Researcher: The target is a metallo-endopeptidase of the ImmA/IrrE family, from Bacillota, and the sequence may be only one domain of it. The binder is a nanobody. Here are both chains, each numbered sequentially from its first residue.

Target: MDIKDILFGFLFEIAKEYKLDVNLEEPGSPIPTCVVPEDRNIFLNYTDVGERKQAFQFAHELGHYLNGDQERCDCDSAILDIKIEYYADRTATKLILKGLSKNSIYFSNLYDLMEICAIPFNMVDCVNELITNQYPSLIASFN

Starting binder: QVQLQESGGGLVQPGGSLRLSCAASGTSFGSNAMGWYRQAPGKERELVASITIAGTTDYAESVEGRFTISRDNVKNTLYLQMNSLKPEDTAMYYCRDFVDLSWGQGTQVTVSS

Predicted structure:
């Protein structure tokens, strides 16, 4: 089972615990990837999304839900979006590293971890802090 | 890893109140989404209440209107205020960090007539 499938299953079990419905959209669906917290729905539209990026996109929407963000399907506030998206990525990054740790998935260096898990580069300080303080065994060079 | 320690359980008469606390340590980025579960003898653990980082709460139908979840991010502590307690609320109560997936050791609540 590849890393993408392991991480997706991990995230799905979290969504299930929160009683969230995870809706995989058919290719070409007009529904974007988003979360509707009041309806307890996450929509995943992977049209033209490479397999490598799919787990992080799911974790990002879970991040919005766990952060308590409002519905994200049709927001047009650029400044609010930047900060909200940053914190959703932080929560997503925490979830991804936890999933890697629970499933004993290790990397030789931090940048390979981030590339394979599709963690955005602006999360590098967050990843480094989590590895140093909480998950040193994920990276061989930190041991 | 987050370490969680529950307290505040005890024996109470029906209609009484208790306030449970859960002290969290090891969370360096501020609070994560948190929740309270309970487990009665011979039953599975069930989610009782949850709270997001922004403070949005959700409750099991069986406790809505009687229980209130809250958090103090300065003290890094999660609370469950339990009012109008019923014998059916008798259980071991656990707190959980939903991002780190940690469990506490539990605190017993017993409601007896």
């Amino acid at each position: 089972m590849d890393i993408k499938d392991i991480l997706f299953g991990f995230l799905f079990e979290i969504a299930k615990e929160y009683k969230l419905d995870v809706n995989l959209e058919e290719p070409g669906s007009p529904i974007p990837t988003c979360v509707v917290p009041e309806d307890r729905n996450i929509f995943l539209n992977y049209t033209d999304v490479g397999e490598r990026k799919q787990a992080f996109q799911f974790a990002h929407e879970l991040g919005h839900y766990l952060n308590g963000d409002q519905e994200r399907c049709d927001c047009d506030s650029a400044i609010l979006d930047i900060k909200i998206e940053y914190y959703a990525d932080r929560t997503a990054t925490k979830l991804i590293l936890k999933g890697l740790s629970k499933n004993s998935i290790y990397f030789s260096n931090l940048y390979d971890l981030m590339e394979i898990c599709a963690i955005p580069f602006n999360m590098v300080d967050c990843v480094n802090e989590l590895i140093t303080n909480q998950y040193p065994s994920l990276i061989a060079s930190f041991n | 890893q987050v370490q969680l320690q529950e307290s505040g359980g005890g024996l109470v008469q029906p209609g009484g109140s208790l306030r449970l606390s859960c002290a969290a340590s090891g969370t360096s980025f501020g609070s994560n989404a948190m929740g309270w579960y309970r487990q009665a003898p011979g039953k599975e653990r069930e989610l009782v209440a949850s709270i997001t980082i922004a403070g949005t709460t959700d409750y099991a139908e069986s406790v809505e209107g009687r229980f209130t979840i809250s958090r103090d991010n300065v003290k890094n502590t999660l609370y469950l205020q339990m009012n109008s307690l019923k014998p059916e609320d008798t259980a071991m109560y656990y707190c959980r960090d939903f991002v780190d997936l940690s469990w506490g050791q539990g605190t017993q609540v017993t409601v007896s007539s």

Researcher: What does the site look like?

Modeller: It is mostly helical. Target residues F10, I14, Y18, L66 and L95 offer greasy surface. Around them sit charges: E17 is acidic, while R40, R90, K94, K98 and K102 are basic. Q134 and Y135 add polar groups at one edge. The nanobody covers this with all three CDRs and a little framework. Structures and outcomes alike are computed: the effect of each substitution is inferred from how a structure prediction model scores the interface, not from a measurement.

Researcher: The starting design is the first baseline, then. Relative to it, would F to K at position 29, in CDR1, be expected to raise or lower binding?

Modeller: Lower it, most likely, so the baseline stays. F29 packs against target E129. The model does not place K29 reliably, so no contact can be credited to it. A lysine near a glutamate might look attractive on charge alone, but the prediction gives no sign of a pairing that makes up for the lost aromatic contact.

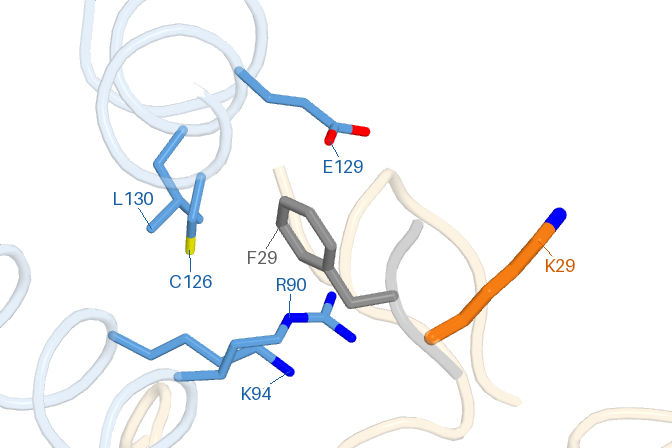
F to K at position 29, laid onto the earlier design's pose, with the old side chain in gray, the new one in orange and target residues including E129 and K94 in blue. Here and below, any dashes link polar atoms that lie close in one sampled model; the discussion ignores those that don't recur across predictions.

Researcher: Next, I to V at position 53, in CDR2. Would the complex be more or less stable?

Modeller: More stable, and by a large margin in the prediction. This variant becomes the baseline. I53 packs on target N67. V53 keeps that contact, and its backbone now hydrogen-bonds with the backbone of target L66. Valine is slightly smaller than isoleucine and just as greasy, so perhaps it lets the two chains sit closer here.

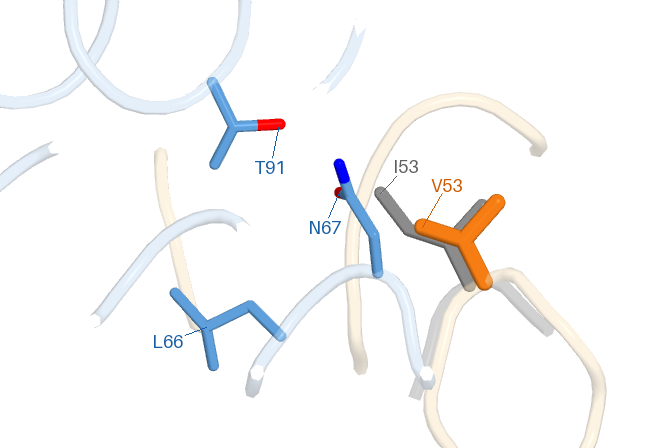
I to V at position 53, beside target residues L66, N67 and T91.

Researcher: How would R to S at position 96, in CDR3, change the binder's engagement with the target?

Modeller: It is predicted to weaken engagement severely, so the baseline still carries R96. That arginine forms a salt bridge with target E17. Serine is short and uncharged, and the model finds no reliable position for it. The likely reason is that it can neither pair with the acid nor fill the space.

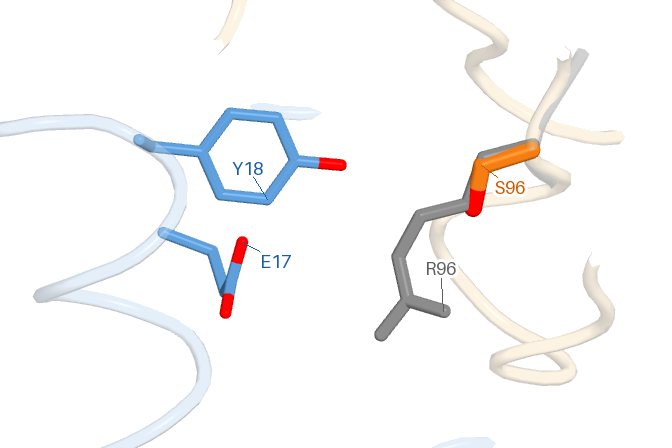
R to S at position 96, near target residues E17 and Y18.

Researcher: Tell me what D to M at position 58, in CDR2, does to affinity for the target.

Modeller: It lowers the predicted affinity, and the baseline is unchanged. D58 makes a salt bridge with target R40. M58 still rests against R40, but without a charge to offer it. Losing that attraction between opposite charges probably costs more than methionine's greasy contact returns.

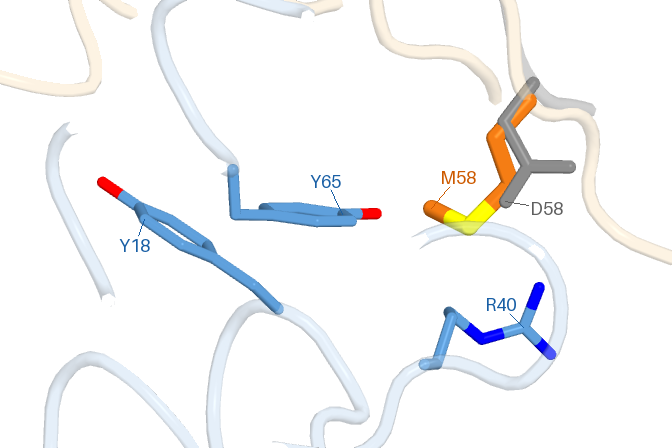
D to M at position 58, with target residues Y18, R40 and Y65.

Researcher: Relative to the baseline, would D to Y at position 100, in CDR3, raise or lower binding?

Modeller: Lower it, most likely, and by a lot. The baseline keeps D100, whose backbone hydrogen-bonds to target K98. Y100 retains that bond and adds packing on target Q134, so the contacts alone don't explain the drop. One inference is that losing a negative charge beside the basic K98 and K94 hurts.

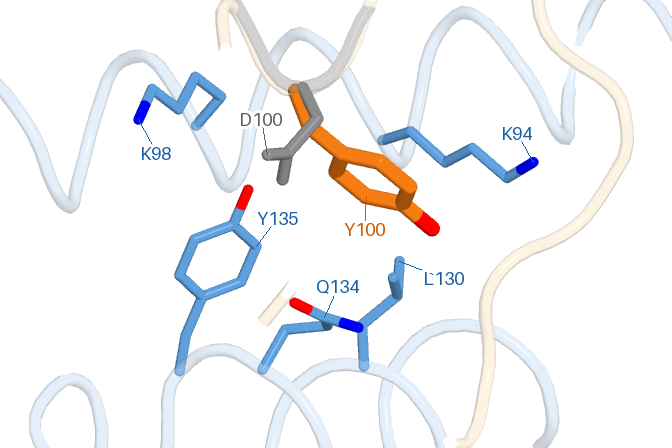
D to Y at position 100, among target residues K94, K98, L130, Q134 and Y135.

Researcher: And D to E at the same position, 100? Would the complex be more or less stable?

Modeller: Less stable, by prediction, though the drop is smaller than with tyrosine. The baseline stands. E100 keeps the backbone bond to target K98, keeps the negative charge, and gains a hydrogen bond to target Q134. On paper that looks like an improvement, and the contacts don't say why it isn't. The longer side chain may simply fit less well.

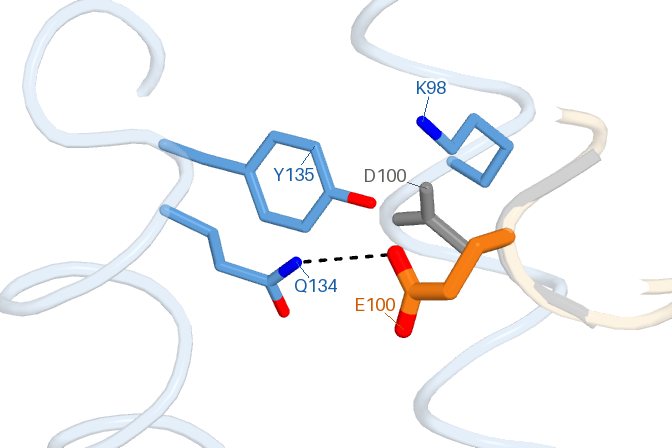
D to E at position 100, with target residues K98, Q134 and Y135.

Researcher: How would N to V at position 32, in CDR1, change engagement?

Modeller: The prediction is that it weakens engagement greatly, so N32 stays in the baseline. Asparagine hydrogen-bonds to target K94. Valine's side chain is nonpolar and cannot, and the model is unsure where to put it. The lost polar partner for a lysine is the simplest explanation.

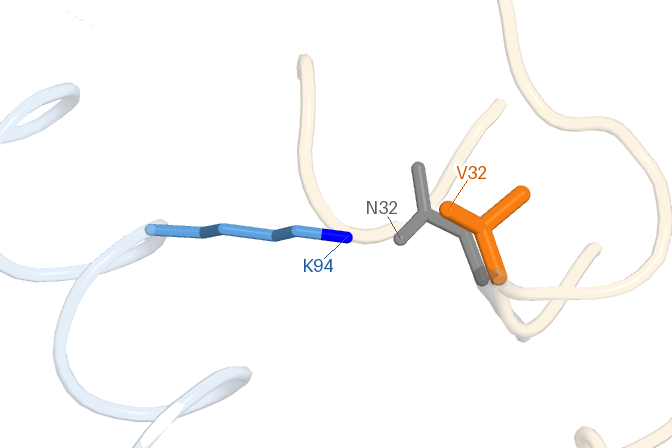
N to V at position 32, facing target residue K94.

Researcher: Back to position 100. What does D to W do to affinity?

Modeller: It lowers the predicted affinity sharply, and the baseline keeps D100. W100 touches much more of the target, packing on K94, L130, Q134 and Y135 while the backbone bond to target K98 survives. More contact does not mean a better predicted interface. As with tyrosine, a bulky aromatic has replaced a small acid near lysines, which is the likely problem.

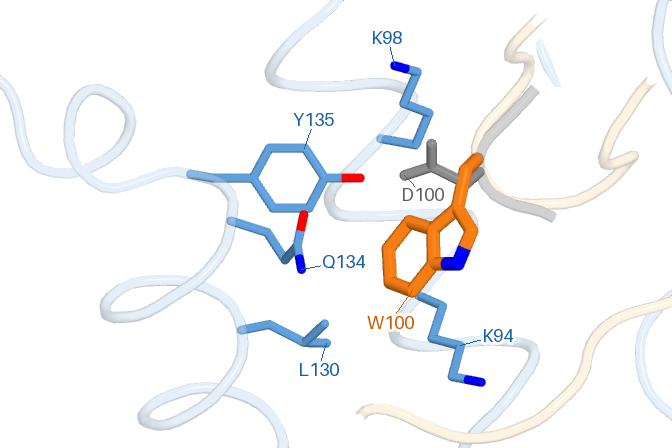
D to W at position 100, against target residues K94, K98, L130, Q134 and Y135.

Researcher: Would V to E at position 99, in CDR3, raise or lower binding relative to the baseline?

Modeller: Lower it, most likely, and again by a large amount. The baseline holds on to V99, which packs on target K94 and L95. E99 has no reliably modelled position. Glutamate could in principle attract K94, but the prediction shows no such pairing, and a charged group is probably a poor substitute for valine against L95.

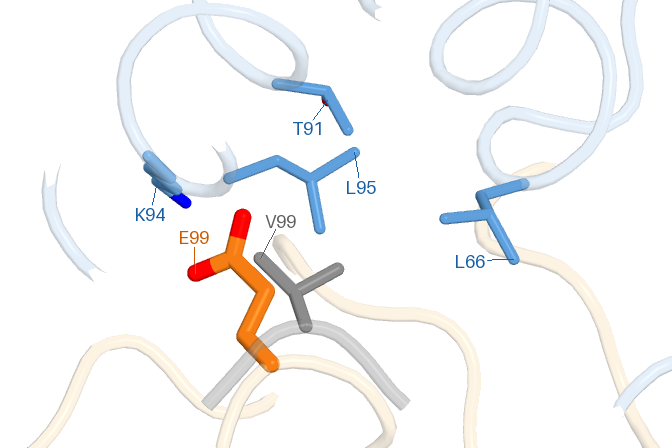
V to E at position 99, laid onto the earlier design's pose, near target residues L66, T91, K94 and L95.

Researcher: Take F to K at position 98, also in CDR3. More or less stable?

Modeller: More stable, by prediction, and a plain gain, so this variant is the new baseline. F98 packs on target Y18 and L66, and its backbone hydrogen-bonds to Y18. K98 in the binder does all of that too. Elsewhere, binder V99 now also packs on target T91, and binder D100 forms a salt bridge with the target's own K98. Those neighbouring gains may account for the improvement, since the contacts at position 98 itself barely change.

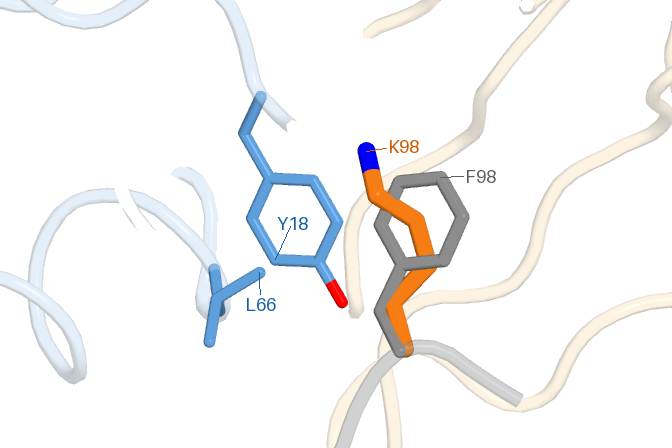
F to K at position 98 of the binder, over target residues Y18 and L66.

Researcher: With that baseline, how would L to A at position 101, in CDR3, change engagement?

Modeller: It is expected to weaken engagement badly, so L101 remains. Leucine packs on target F10, I14 and K98. Alanine has lost most of that greasy side chain, and the model cannot settle its position. It is probably too small to cover the patch.

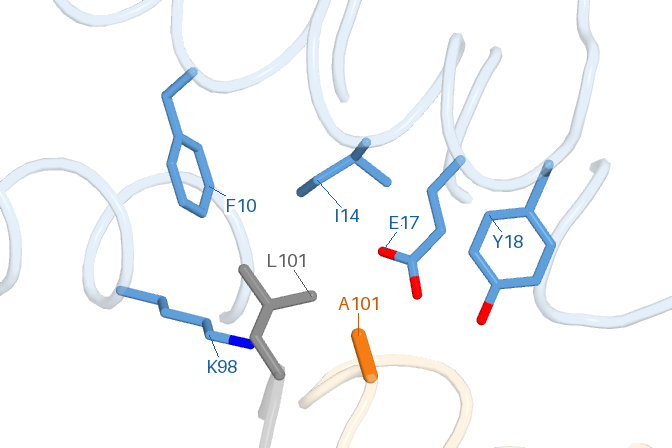
L to A at position 101, near target residues F10, I14, E17, Y18 and K98.

Researcher: Then what does L to W, still at position 101, do to affinity?

Modeller: It lowers the predicted affinity, also by a large amount, and the baseline is untouched. W101 packs on target F10, E13, I14, E17 and K102, and hydrogen-bonds to E17. Yet contacts disappear elsewhere: the backbone bond between binder V53 and target L66, the packing of binder A54 on target G68, and the salt bridge from binder D100 to target K98. The likely reading is that tryptophan is too large and disturbs the rest of the interface.

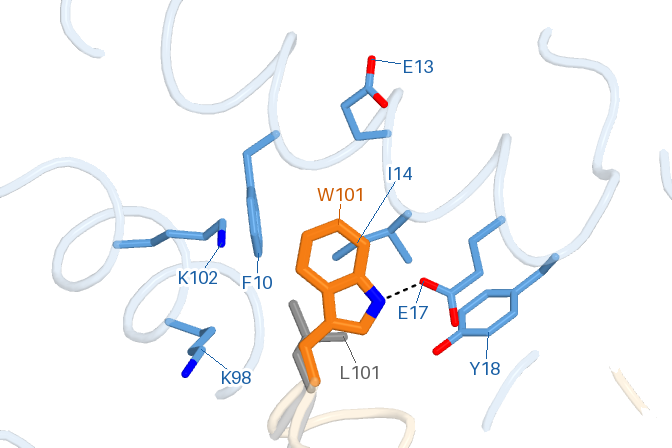
L to W at position 101, with target residues F10, I14, E17 and K102 among those drawn.

Researcher: Would S to E at position 31, in CDR1, raise or lower binding?

Modeller: Neither; the prediction leaves binding about unchanged, and the baseline stays as it is. S31 makes only slight contact with target R90 and K94. E31 forms salt bridges with both, as opposite charges should. Why that brings no predicted gain, the contacts don't show.

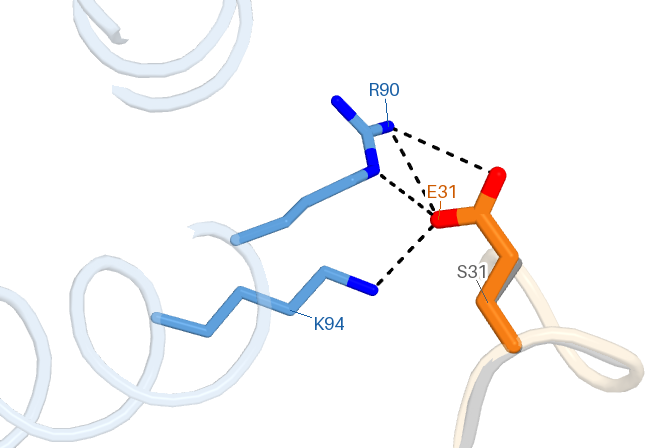
S to E at position 31, facing target residues R90 and K94.

Researcher: Return to position 96. With R to Y there, is the complex more or less stable?

Modeller: About equally stable, as modelled, so the baseline keeps R96. The salt bridge to target E17 goes, and so does the hydrogen bond from binder Y37 to E17. In exchange, Y96 packs on target Y18, and binder D100 gains a hydrogen bond to target Y135. Aromatic packing seems able to stand in for the charge pair, which serine could not do.

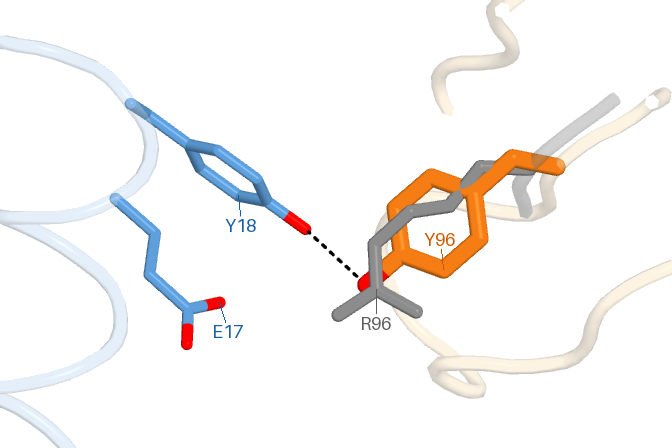
R to Y at position 96, by target residues E17 and Y18.

Researcher: And K to L at position 98, where the baseline has its lysine. How does engagement change?

Modeller: The prediction is that it strengthens engagement, a plain gain, and the variant becomes the baseline. L98 keeps the backbone hydrogen bond to target Y18 and packs on Y18, though the contact with target L66 is no longer seen. The contacts therefore don't explain the gain. Leucine is uncharged and greasy, which may suit Y18's ring better than lysine does.

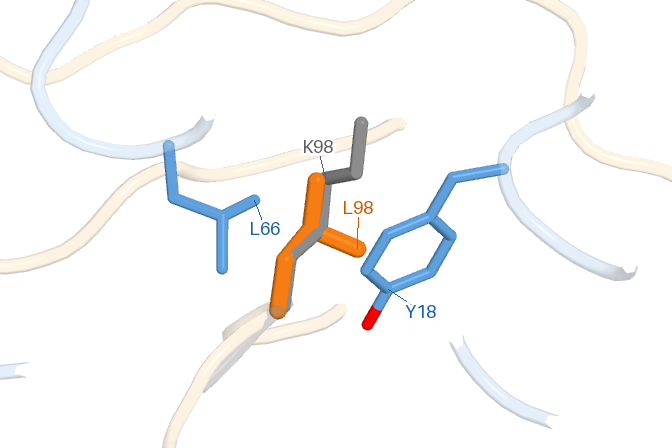
K to L at position 98 of the binder, above target residues Y18 and L66.

Researcher: So where does the design end up?

Modeller: With that last baseline, the best design overall. It differs from the start at two positions, V53 and L98, and is predicted to bind far better than the starting design.

Final binder: QVQLQESGGGLVQPGGSLRLSCAASGTSFGSNAMGWYRQAPGKERELVASITVAGTTDYAESVEGRFTISRDNVKNTLYLQMNSLKPEDTAMYYCRDLVDLSWGQGTQVTVSS

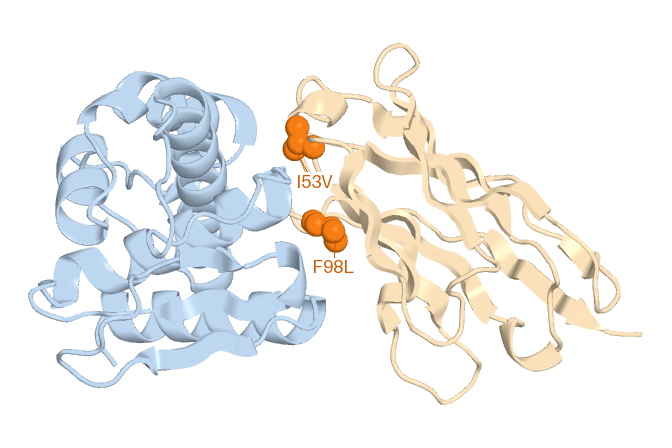
The whole final complex, with the target in pale blue, the binder in pale orange and the side chains that differ from the start as orange spheres.

Researcher: What does this target want from a binder?

Modeller: The predictions favor a greasy core in CDR3 ringed by well-placed polar and charged groups. At 101, leucine suits the patch around target F10 and I14; alanine looks too small and tryptophan too large. At 99, keep valine against L95 and avoid glutamate. At 98, beside Y18, leucine is favored over lysine, and lysine over phenylalanine, though the contacts explain that order poorly.

Position 100 wants aspartate specifically: glutamate is predicted to be worse, and the large aromatics much worse. Position 96 needs a sizeable side chain, either arginine for E17 or tyrosine for Y18, but not serine. In CDR2, valine at 53 is favored over isoleucine, and an acid at 58 answers R40. In CDR1, asparagine at 32 serves K94, phenylalanine at 29 is preferred to lysine, and position 31 tolerates serine or glutamate.

The broader caution is that added contacts are no guarantee: W100, W101 and E31 all gain some without any predicted benefit. Whether any of these designs really binds remains unknown.